# Mutational analysis of an antibody Fv designed against an XRE family regulator

The target was an XRE family transcriptional regulator from Pseudomonadota, or possibly one domain of it. Its site comprised a basic helical stretch, a short nonpolar loop, and further helical residues that were largely polar or acidic.

Target sequence: MKLHVFTGGEARALRKKRGLVQADFWEPFGATQSAGSRYESQMDIPEPIQILMNIAFGSEQQASAIVASLRTLGQPKTKRMPQTSQEDGPAAVSDLP

Starting heavy (HC) and light (LC) variable domains: VH: EVQLQESGPSLVKPSQTLSLTCSVTGDSIKKDFWSWIRKFPGNKLEYMGYIFPDGETRYHPSLKSRISITRDTSKNQYYLQLNSVTTEDTATYYCARGQLDYWGQGTSVTVSS VL: DIVLTQSPATLSVTPGDSVSLSCRASQSVDDDLHWYQQKSHESPRLLIKYASELLSGIPSRFSGSGSGTDFTLSINSVETEDFGMYFCQQVFSTPLTFGGGTKLEIK

All structures and binding outcomes were computed rather than measured. Residues were numbered sequentially along each chain, not by an antibody convention. Each design carried one mutation on the parent, the best design up to that point.

## 1. LC L to F at position 96

LC L96, in CDR-L3, packed against target V21. Replacing it with F gave a much worse predicted binder. The complex could not be placed reliably, so contacts offered no explanation, although a rigid ring may have been too bulky beside the target loop.

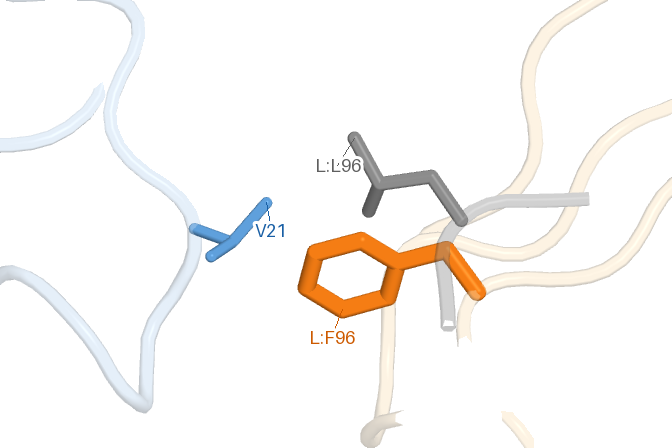
L to F at LC position 96 near target V21, with the old side chain gray, the new one orange and target residues blue. Here and below, any dashes link polar atoms that lie close in one sampled model; the discussion ignores those that don't recur across predictions.

## 2. LC L to Y at position 96

The same leucine, resting on target V21, was changed to Y. Carrying this mutation, the binder was predicted to interact far more weakly than the parent. The binding geometry was again uncertain. The two aromatic results together suggested limited room here.

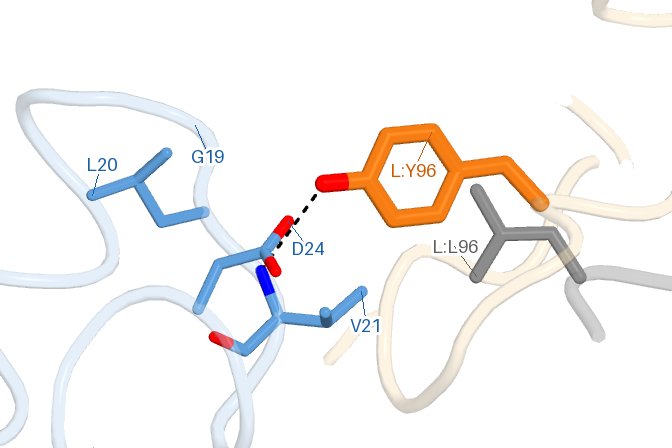
L to Y at LC position 96, with target G19, L20, V21 and D24.

## 3. HC F to K at position 52

HC F52, in CDR-H2, lay against target L20 and D24. Computed binding was weaker with K. No dependable pose emerged. Although lysine could in principle pair with D24, it probably made a poor replacement for the nonpolar surface facing L20.

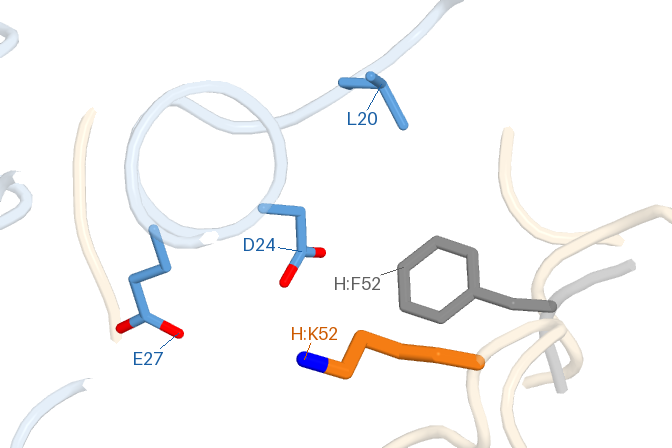
F to K at HC position 52, with target L20, D24 and E27.

## 4. LC D to Y at position 32

LC D32, in CDR-L1, formed a salt bridge with target R15. With Y in its place, predicted affinity fell sharply. The model did not settle on a convincing arrangement, but losing a negative charge opposite the basic helix was a plausible cause.

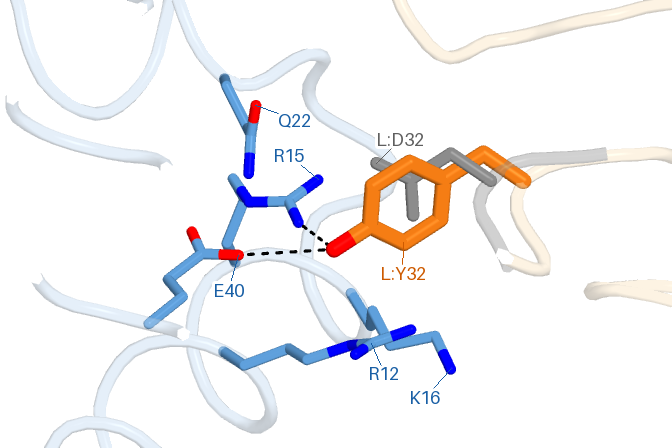
D to Y at LC position 32, with target R12, R15, K16, Q22 and E40.

## 5. LC F to Y at position 92

LC F92, in CDR-L3, packed against target Q33. Changing it to Y left predicted binding about the same. The tyrosine only grazed target V21, Q22, Q33 and S37, so its hydroxyl apparently found no useful partner. The starting design remained the parent.

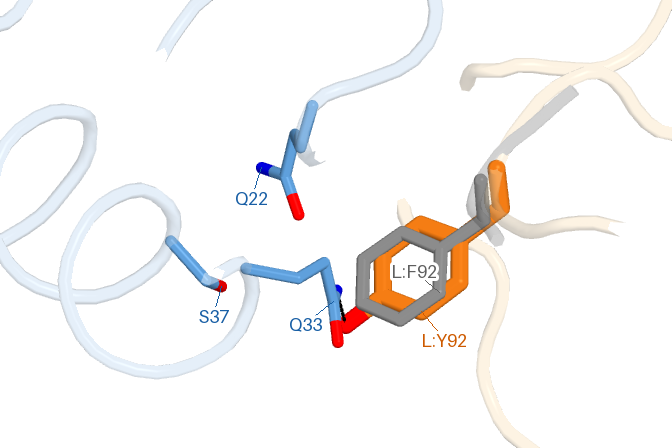
F to Y at LC position 92, with target Q22, Q33 and S37.

## 6. LC D to N at position 30

LC D30, in CDR-L1, made marginal contact with target R12, Q22 and S37. Carrying N, the binder roughly matched the parent in predicted strength and was not adopted. The asparagine still brushed Q22 and S37, suggesting that this peripheral charge contributed little in the starting design.

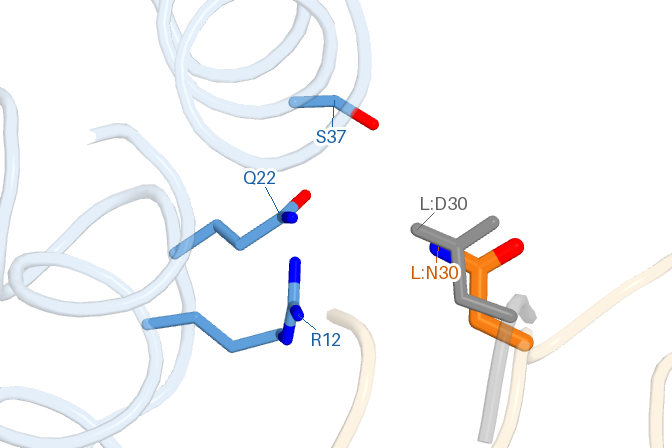
D to N at LC position 30, with target R12, Q22 and S37.

## 7. LC V to F at position 91

LC V91, in CDR-L3, lay just within reach of target V21. The computation indicated weaker binding with F. The ring packed against target G19, L20 and V21, but HC Q99 lost its hydrogen bond to the target K17 backbone. The added bulk may have shifted the loop, costing more than the new packing returned.

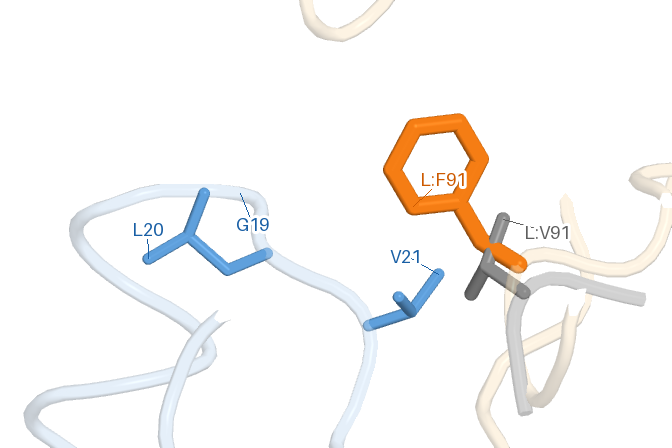
V to F at LC position 91, with target G19, L20 and V21.

## 8. LC F to L at position 92

LC F92, which leaned on target Q33, was changed to L. Predicted affinity rose substantially, and this design became the parent. LC L92 packed against target Q22 and formed a backbone-to-backbone hydrogen bond with it. Because that bond involved no side-chain atoms, leucine probably helped indirectly, letting CDR-L3 sit more snugly than either aromatic residue had.

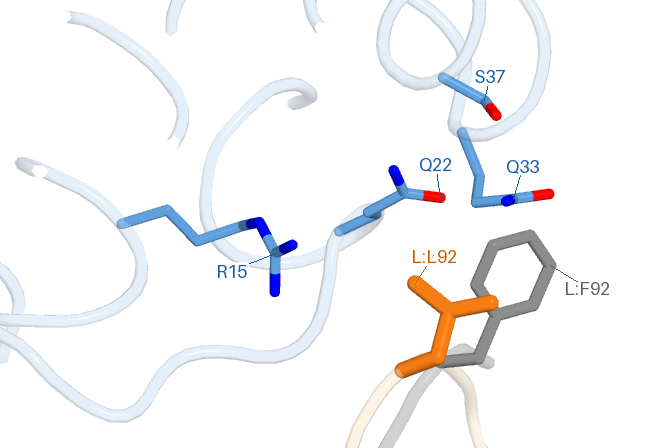
F to L at LC position 92, with target R15, Q22, Q33 and S37.

## 9. HC Q to D at position 99

HC Q99, in CDR-H3, hydrogen-bonded to the target K17 backbone and packed against target R18 and G19. Substituting D produced a much poorer predicted binder. The aspartate lost the hydrogen bond and scarcely reached R18 and G19. Being shorter and unable to donate to a backbone carbonyl, it was probably ill suited despite the positive charges nearby.

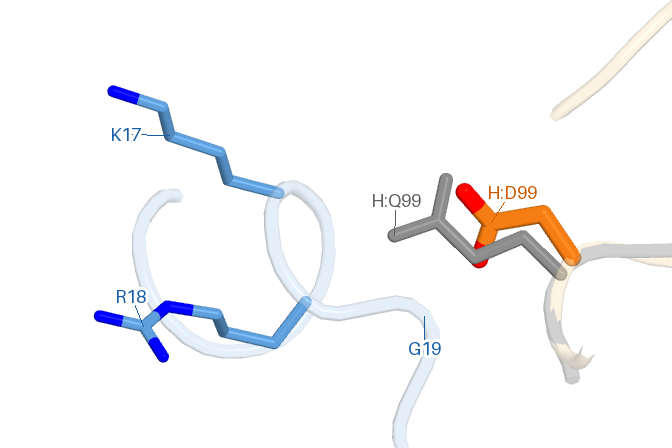
Q to D at HC position 99, with target K17, R18 and G19.

## 10. HC F to L at position 52

In this parent, HC F52 packed against target D24. Carrying L, the binder formed a modelled interaction about as strong as the parent's, and F was retained. The leucine touched target L20 and D24 only lightly, suggesting that nonpolar character mattered more than the ring itself.

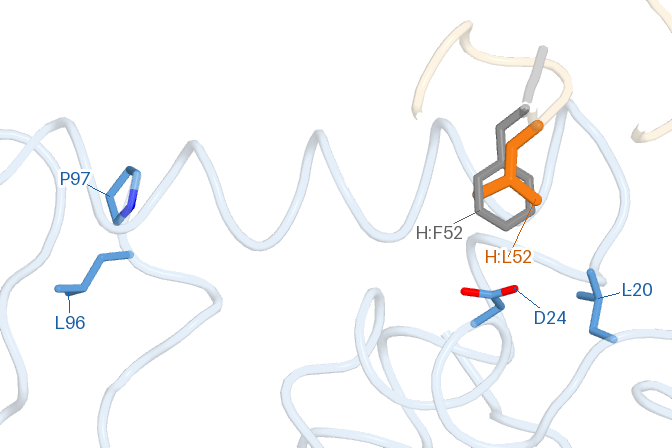
F to L at HC position 52, with target L20, D24, L96 and P97.

## 11. HC F to Q at position 33

HC F33, in CDR-H1, covered target G19 and L20. Computed binding weakened with Q. The glutamine kept only faint contact with both, and a salt bridge gained between HC R58 and target E27 did not compensate. A flat ring probably suited the exposed backbone around glycine better than a flexible polar chain.

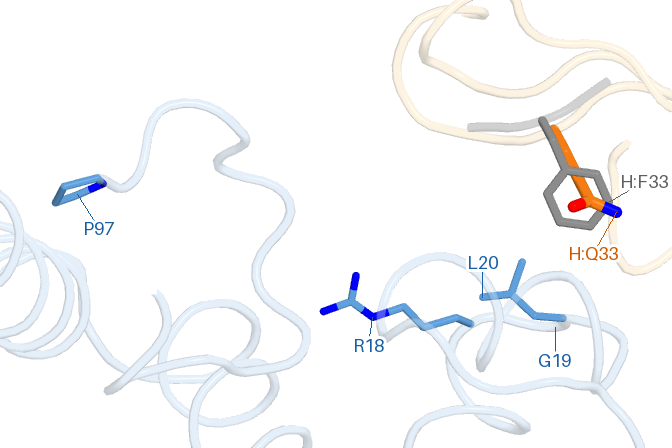
F to Q at HC position 33, with target R18, G19, L20 and P97.

## 12. LC L to Q at position 96

LC L96, still packed against target V21, was changed to Q. Predicted affinity rose, and the mutation was carried forward with LC L92. The glutamine also packed against V21, so the contacts did not explain the gain. A slender, flexible side chain may have fitted a space that excluded rings.

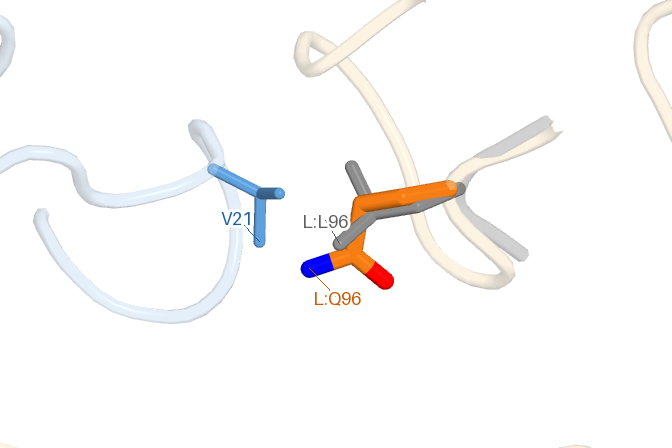
L to Q at LC position 96, with target V21.

## 13. LC T to R at position 94

LC T94, in CDR-L3, also packed against target V21. Exchanging it for R gave a better predicted binder, which became the parent. The arginine formed salt bridges with target D24 and E27. Its length and charge likely let it reach this acidic patch, outweighing the lost packing.

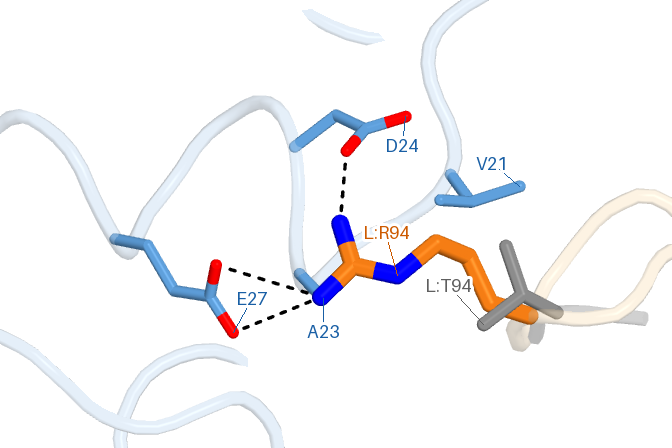
T to R at LC position 94, with target V21, A23, D24 and E27.

## 14. LC D to E at position 32

LC D32 now formed salt bridges with target R12 and R15. Carrying E, the binder was predicted to bind about as well as the parent, which was kept. The glutamate retained the R15 bridge, lost the one to R12 and approached the like-charged target E40. Set beside the tyrosine result, this suggested that charge mattered more than exact length.

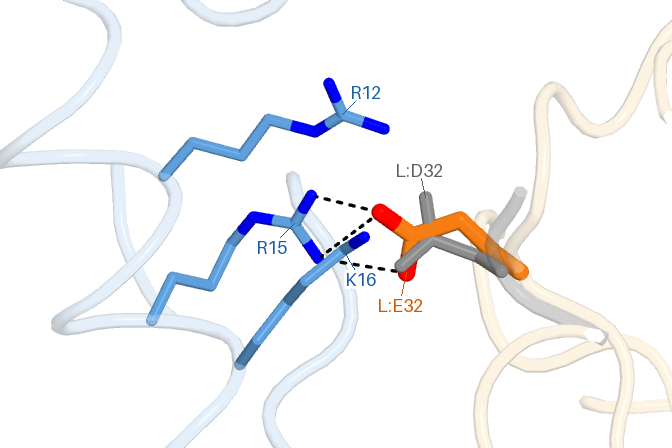
D to E at LC position 32, with target R12, R15 and K16.

## 15. LC S to L at position 93

LC S93, in CDR-L3, hydrogen-bonded to target Q33. Computed binding was essentially unaltered with L, and serine was kept. The leucine packed against Q33 instead, apparently trading the hydrogen bond for contact of similar value.

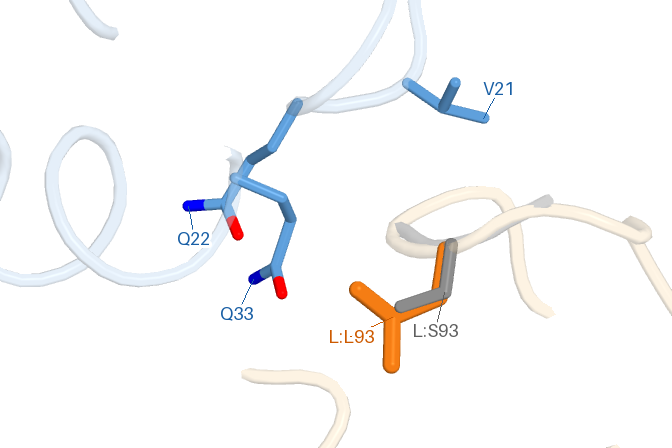
S to L at LC position 93, with target V21, Q22 and Q33.

## 16. HC F to N at position 52

HC F52, resting on target L20 and D24, was changed to N. Predicted affinity fell steeply. The asparagine made no persistent contact with the target, and HC Q99 no longer packed against target R18. Together with the K and L results, this pointed to a need for a sizeable hydrophobic side chain.

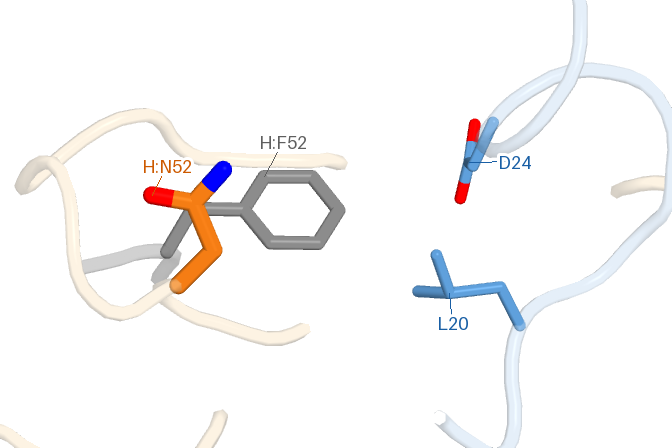
F to N at HC position 52, with target L20 and D24.

## Best design and target preferences

The best overall was design 13, which combined three LC mutations in CDR-L3: F to L at position 92, T to R at position 94 and L to Q at position 96. Its interface was modelled with confidence, and it was predicted to bind far better than the starting design.

Final sequences: VH: EVQLQESGPSLVKPSQTLSLTCSVTGDSIKKDFWSWIRKFPGNKLEYMGYIFPDGETRYHPSLKSRISITRDTSKNQYYLQLNSVTTEDTATYYCARGQLDYWGQGTSVTVSS VL: DIVLTQSPATLSVTPGDSVSLSCRASQSVDDDLHWYQQKSHESPRLLIKYASELLSGIPSRFSGSGSGTDFTLSINSVETEDFGMYFCQQVLSRPQTFGGGTKLEIK

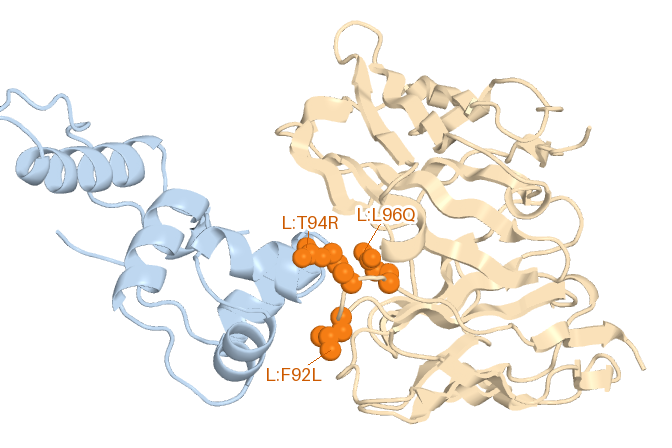
The whole final complex, with the target pale blue, the binder pale orange and side chains that differ from the start as orange spheres.

The predictions favored matching each part of the site separately. At the target's basic helix, acidic LC positions 30 to 32 paired with R12, R15 and K16, and position 32 accepted D or E. HC Q99 and LC Y50 hydrogen-bonded to that helix's backbone. Around the target loop, the models preferred F at HC 33, F or L at HC 52, V at LC 91 and Q at LC 96. Beyond the loop, they favored L at LC 92 against target Q22 and R at LC 94 against target D24 and E27, while LC 93 tolerated S or L. HC Y50 and R58 also engaged target D24, but were not varied.

The predictions argued against aromatic rings at LC 32, 91 and 96, the polar or charged replacements tried at HC 33 and 52, and aspartate in place of the backbone-binding glutamine at HC 99.